Side-chain requirements of a minibinder against a SnoaL-like protein

The target was a SnoaL-like domain-containing protein from Streptosporangiaceae. Its site consisted mainly of β-strands, bearing an exposed tryptophan and several threonines, bordered by polar residues from helices and loops.

Target sequence: MRMPDARRLKQRLHDAFNRHDLDEVIQCHSQDAVLVTPAGVAEGHEQIASYYEDLFRGFPDMCMTVWHTILCADPAVTEWLLTGTHTGPFLLPGGQVLEATGRQVALSGTSTCSVGNDKIISHRIYLDQLELYTQLGGRLVFDEQPSPGERRAED

The 68-residue minibinder met this surface with three strands and its second helix.

Starting sequence: KITEEELKEYEKQSSHPIKDYELEAYKNKDGNGILIIIKDKDGKIVEEIKRDKTNKEINKIILEIISQ

All structures and effects on binding were computed predictions, and none was measured. Each step modified the current lead, initially the starting design, and substitutions always refer to the binder.

1. With Ala25→Pro + Ile34→Pro + Ile36→Leu, predicted association with the target deteriorated. Binder Ala25 and Ile36 had rested against target Trp67, but the variant could not be placed reliably. The two prolines may have disrupted backbone hydrogen bonding in the binder's sheet.

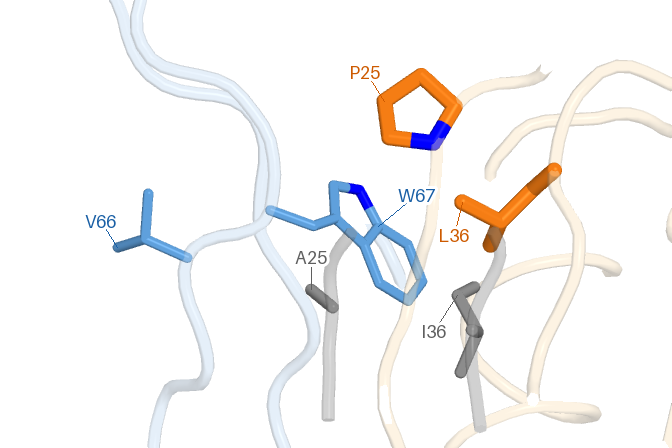
Ala25→Pro and Ile36→Leu overlaid on the earlier pose near target Val66 and Trp67, with old side chains gray, new ones orange and target residues blue. Only one of the repeated predictions is pictured each time, with dashes for its possible hydrogen bonds; the discussion ignores those that don't recur across predictions.

2. The Ser14→Val + Asn55→Glu + Ile66→His variant showed reduced predicted binding. The original residues had, respectively, hydrogen-bonded to the target's Val66 backbone, touched its Ser108, and covered its Thr83 and Gln104. No dependable complex emerged to show which change mattered.

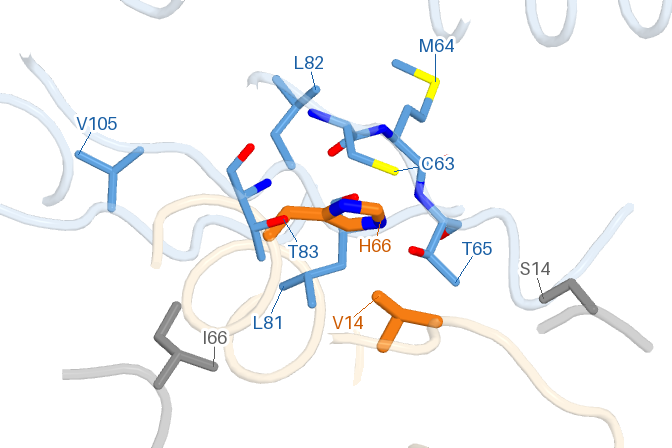
Ile66→His and Ser14→Val overlaid on the earlier pose near target Thr65, Leu81 and Thr83.

3. Against the current lead, Leu63→Gln lost on predicted affinity. The helical leucine had lain across target Gln104, Val105, Ala106 and Gln135. Glutamine left the binding mode uncertain, suggesting that this patch prefers a nonpolar partner.

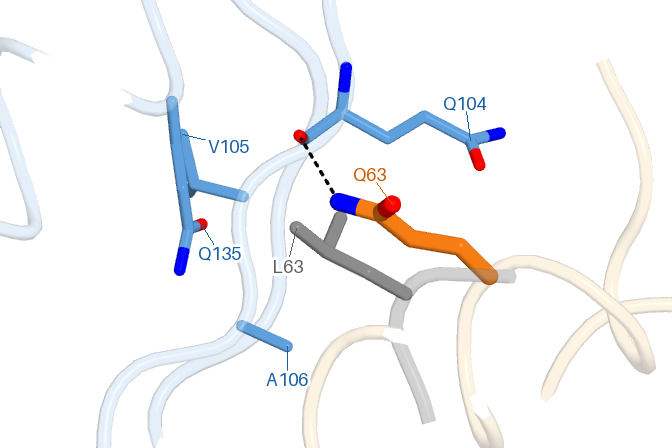
Leu63→Gln beside target Gln104, Val105, Ala106 and Gln135.

4. Lys19→Val + Leu23→Arg was predicted to destabilize binding. The lysine had contacted target Gln104 and the leucine target Thr65, whereas the variant found no convincing placement. Burying arginine's charge may have been costly, although it was not tested alone.

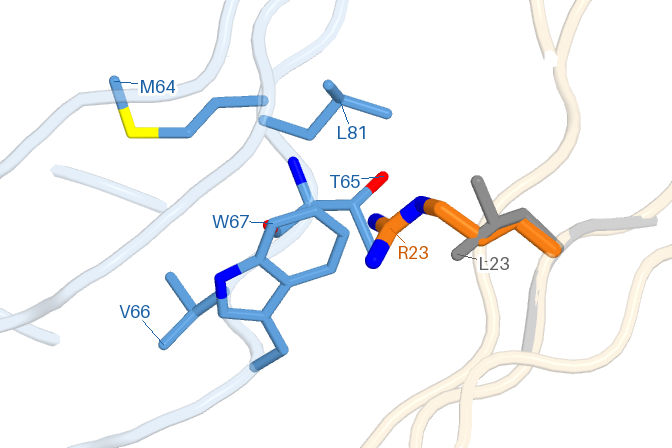
Leu23→Arg overlaid on the earlier pose near target Thr65, Trp67 and Leu81.

5. With Lys19→Gln, modelled association seemed to hold. Lysine's packing against target Gln104 gave way to glancing contacts with the target's Asp61, Thr85 and Gln104. This loop apparently needed no positive charge, but the starting design remained the current lead.

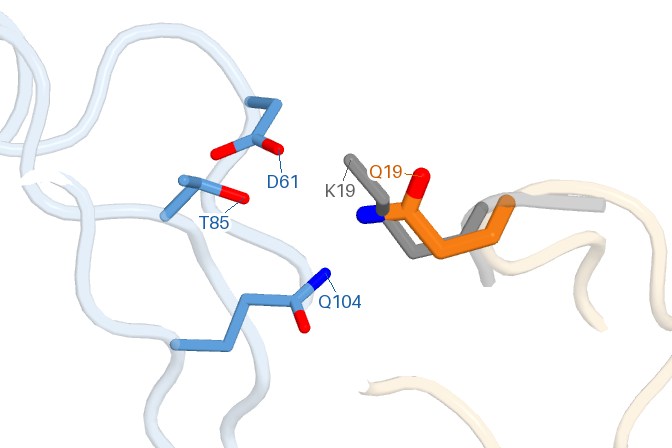
Lys19→Gln beside target Asp61, Thr85 and Gln104.

6. The Gln13→Glu + Ser14→Glu variant showed greatly improved predicted binding and became the current lead. Where glutamine had grazed target Trp67, binder Glu13 packed against it and hydrogen-bonded to target Thr69. Binder Glu14 kept the bond to the target's Val66 backbone, adding a hydrogen bond to its His14 and packing against its His14 and Thr65. Both glutamates plausibly helped anchor the first strand by reaching polar partners, though their contributions were not separated.

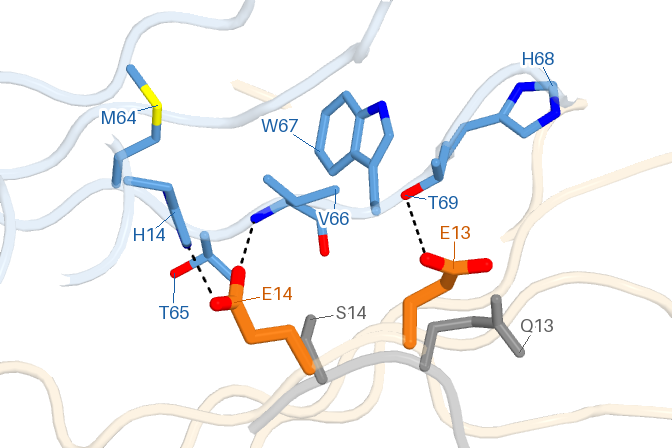
Ser14→Glu and Gln13→Glu beside target His14, Thr65, Val66, Trp67 and Thr69.

7. Against the current lead, Asn59→Pro + Leu63→Thr + Ile66→Glu lost heavily on predicted affinity. Binder Asn59 had hydrogen-bonded to target Ser108 and Glu131, while the other two residues supplied nonpolar packing. No reliable complex remained, perhaps because proline distorted the helix while its contact face became more polar.

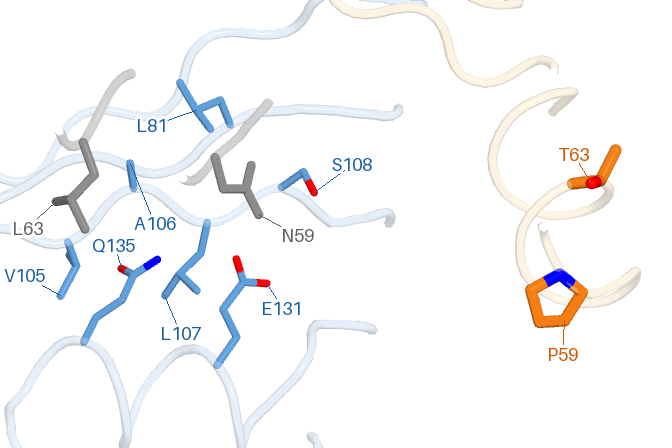
Asn59→Pro and Leu63→Thr overlaid on the earlier pose near target Ala106, Ser108, Glu131 and Gln135.

8. His16→Asn was predicted to stabilize binding and was carried forward. Histidine had simply leaned against target Cys63 and Thr65. Asparagine retained the former contact and hydrogen-bonded to the target's Met64 backbone and Thr65. Its compact amide appeared better matched to the polar groups along this strand.

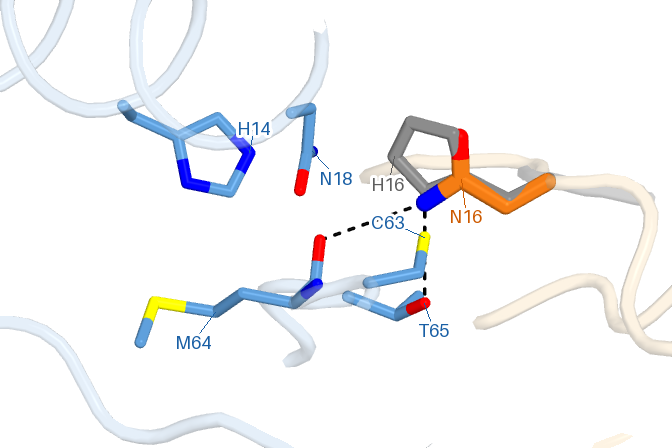
His16→Asn beside target Cys63, Met64 and Thr65.

9. With Ile36→Leu, computed association seemed to hold, and isoleucine was retained. Both isomers packed against target Trp67, whose broad ring apparently accepted either shape.

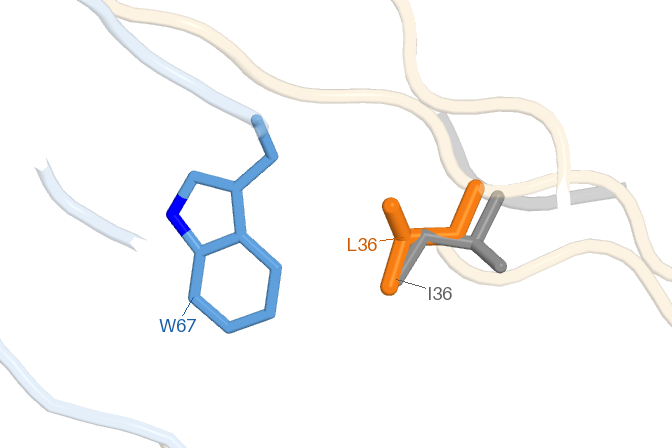
Ile36→Leu beside target Trp67.

10. The Ile18→Val + Lys56→Gln + Leu63→Ile variant showed essentially unchanged predicted binding and was set aside. Valine preserved the contact with target Thr83. Where lysine had only brushed target Glu131, glutamine packed against it and hydrogen-bonded to target Asp128. Binder Asn59 gained a bond to the target's Ala106 backbone. Losses may have offset these gains, since binder positions 58, 59 and 63 stopped packing against target Trp67, Ser108 and Gln104, respectively.

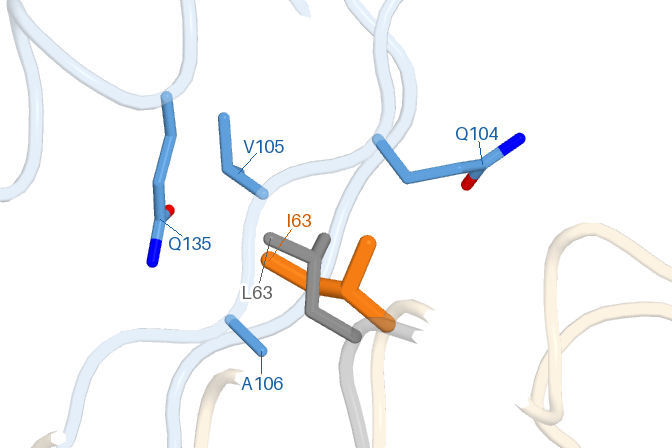
Leu63→Ile beside target Gln104, Val105, Ala106 and Gln135.

11. Against the current lead, Glu22→Thr tied on predicted affinity and was not kept. Neither residue made a persistent target contact from this second-strand position.

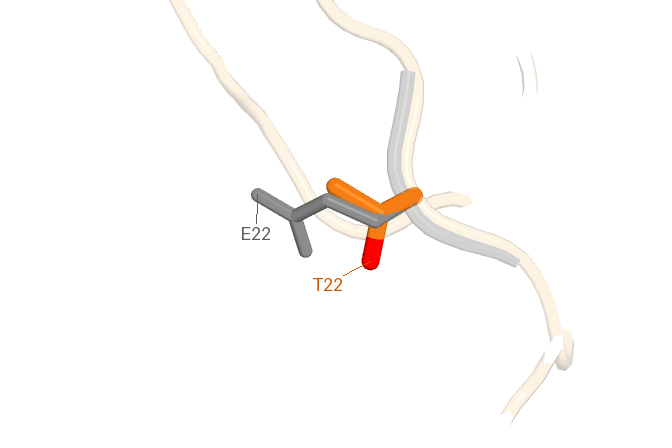
Glu22→Thr, with no target residue near enough to draw.

12. Ile18→Gln + Ile66→Trp was predicted to be strongly destabilizing for binding. The isoleucines had contacted target Thr83 and Gln104, respectively, and the variant had no well-defined placement. Added polarity at the first position or bulk at the second could have been responsible.

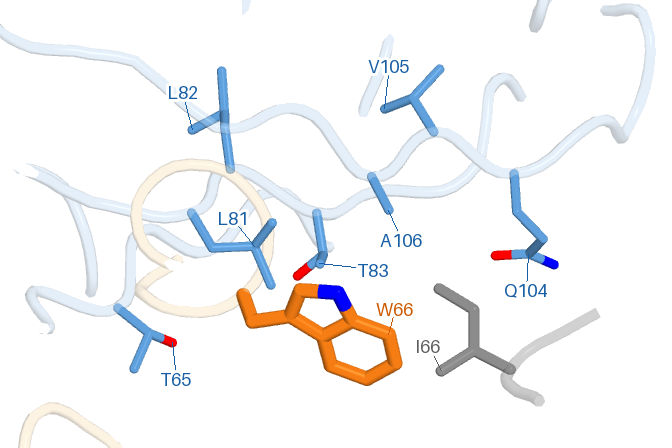
Ile66→Trp overlaid on the earlier pose near target Leu81, Thr83 and Gln104.

13. With Asn16→Asp + Ala25→Ser + Ile34→Leu, modelled association deteriorated sharply. Aspartate, which lacks asparagine's side-chain donor, lost both hydrogen bonds, and leucine loosened the contact with target Trp67. Binder Glu14 also parted from target His14. New bonds from serine to the target's Trp67 backbone and from binder Glu13 to target His68 apparently could not compensate.

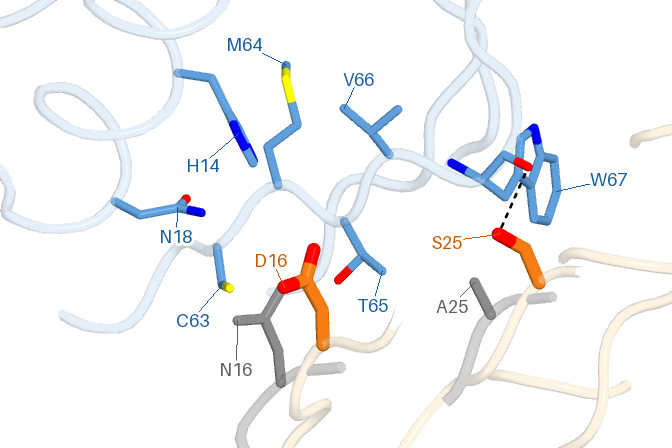
Asn16→Asp and Ala25→Ser beside target His14, Met64, Thr65 and Trp67.

14. The Glu13→Tyr variant showed reduced predicted binding. Tyrosine lay against target Trp67 and His68 but gave up the hydrogen bond to target Thr69, and binder Asn59 lost some packing. Aromatic contact thus seemed a poor replacement for glutamate's polar interaction.

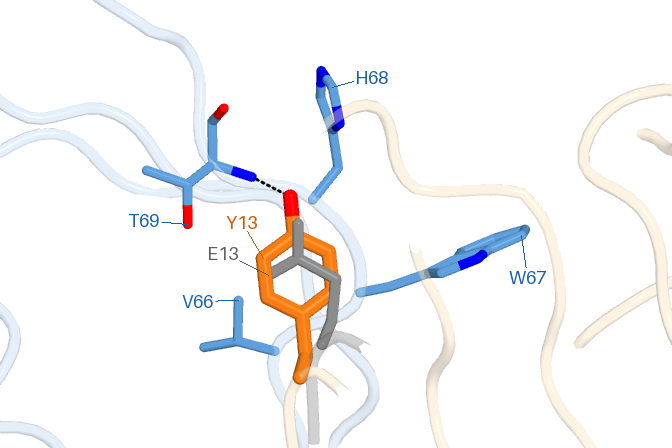
Glu13→Tyr beside target Trp67, His68 and Thr69.

15. Against the current lead, Glu13→Gln + Glu14→Asn + Asn59→Gln lost substantially on predicted affinity. The binder shifted, all three formerly hydrogen-bonded positions disengaged, and binder Asn16 lost its bond to the target's Met64 backbone. Polarity alone appeared insufficient, with length or charge probably mattering as well.

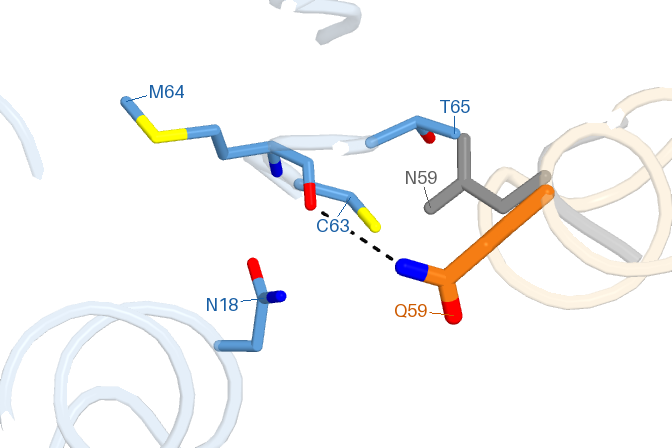
Asn59→Gln near target Asn18, Cys63, Met64 and Thr65, with the old binder overlaid on the new pose.

16. Glu14→Tyr + Asn55→Ala was predicted to destabilize binding severely. Tyrosine touched target Val66 but made neither of glutamate's hydrogen bonds, and alanine scarcely reached target Ser108, against which asparagine had packed. These losses, with reduced packing around target Trp67, seemingly outweighed a salt bridge gained between binder Arg51 and target Glu79.

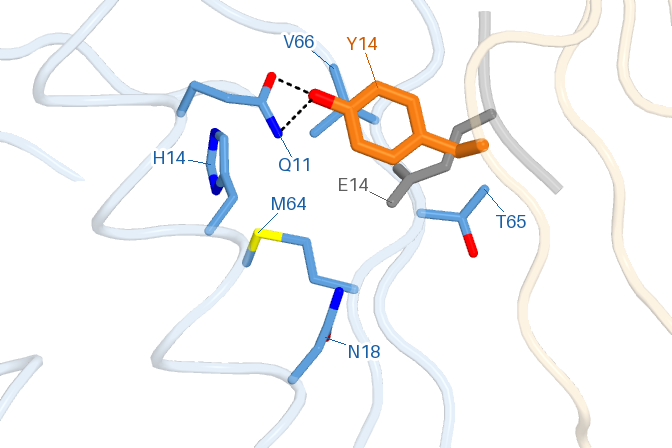
Glu14→Tyr beside target His14, Thr65 and Val66.

17. With Glu14→Leu + Leu23→Tyr, computed association deteriorated greatly. Both original residues had contacted target Thr65, and no trustworthy arrangement survived. Leucine could not reproduce glutamate's bond to target His14, while tyrosine may have crowded the interface.

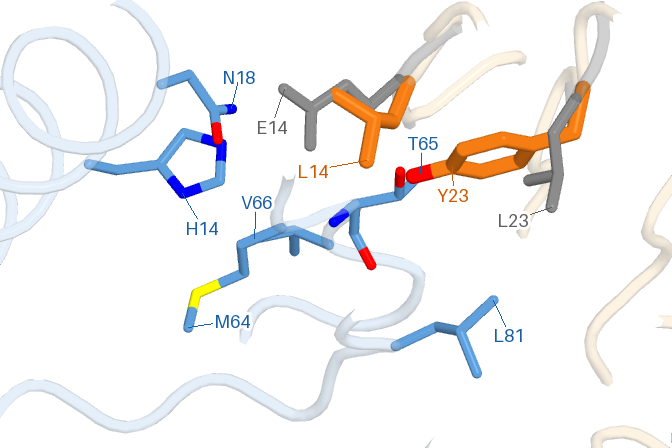
Glu14→Leu and Leu23→Tyr overlaid on the earlier pose near target His14, Thr65 and Leu81.

18. The Ile34→Gly + Lys56→Gln + Leu63→Ile variant showed improved predicted binding and became the current lead. As in step 10, glutamine engaged target Asp128 and Glu131, and isoleucine kept all of leucine's partners except target Gln104. Binder Asn59 moved its bond to the target backbone from Ser108 to Ala106. Glycine largely vacated target Trp67, against which binder Arg51 now packed. Relative to step 10, the advantage lay in introducing binder Gly34, retaining binder Ile18, or both, and the contacts did not settle which.

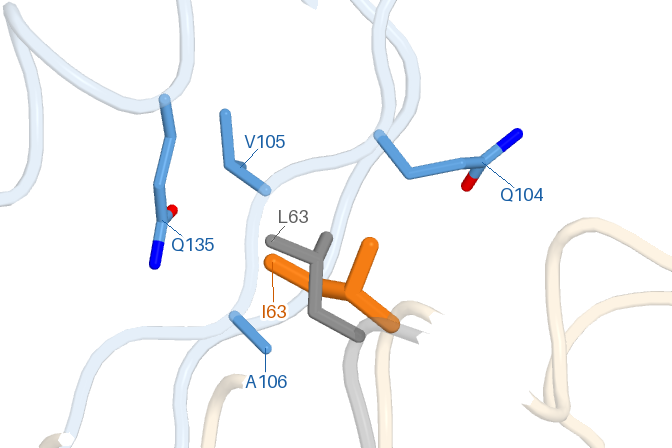
Leu63→Ile near target Gln104, Val105, Ala106 and Gln135.

19. Against the current lead, Glu13→Asn + Tyr26→Phe + Ile62→Val lost heavily on predicted affinity. The shorter asparagine still met target Trp67 but lost the target's His68 contact and Thr69 hydrogen bond. Phenylalanine, like tyrosine, only skimmed target Trp67, and valine still touched target Leu81 and Ala106. The missing bond echoed step 14, but the contacts did not fully explain so large a decline.

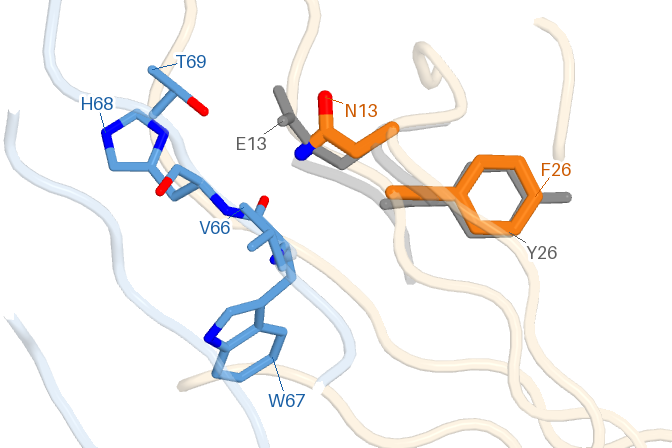
Glu13→Asn and Tyr26→Phe beside target Trp67, His68 and Thr69.

The best design came from step 18 and was predicted to bind far better than the start. It carried Gln13→Glu + Ser14→Glu + His16→Asn + Ile34→Gly + Lys56→Gln + Leu63→Ile.

Final sequence: KITEEELKEYEKEESNPIKDYELEAYKNKDGNGGLIIIKDKDGKIVEEIKRDKTNQEINKIIIEIISQ

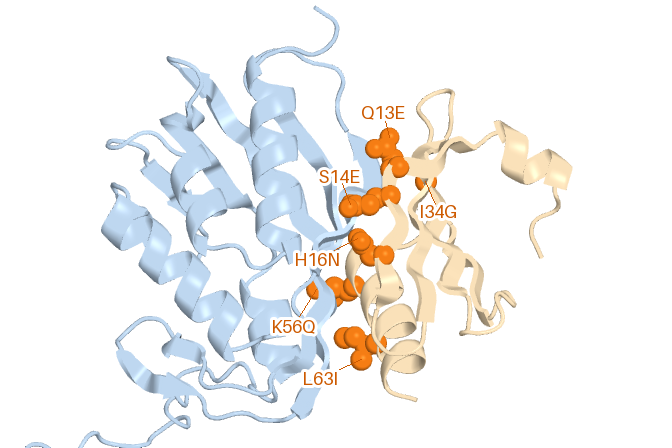
The final complex, with the target pale blue, the binder pale orange and side chains differing from the start as orange spheres.

The predictions favored a binder whose first strand offers closely matched hydrogen-bonding groups: glutamate at 13 for target Thr69, glutamate at 14 for target His14, and asparagine at 16 for the target's Met64 backbone and Thr65. On the helix, the favored design joined binder Asn59 to target Ala106, Ser108 and Glu131, and binder Gln56 to target Asp128, although neither position was varied alone. Aliphatic residues at binder positions 18, 23, 36, 58, 62 and 63 covered the target's sheet around Trp67, Leu81, Thr83 and Ala106, with leucine and isoleucine both accommodated at binder positions 36 and 63.

The predictions disfavored a polar residue at binder position 63 and substitutions that sacrificed the first strand's hydrogen bonds. On the weaker evidence of combined substitutions, they also argued against prolines in strands or helix, and against charged or bulky aromatic residues in the nonpolar face.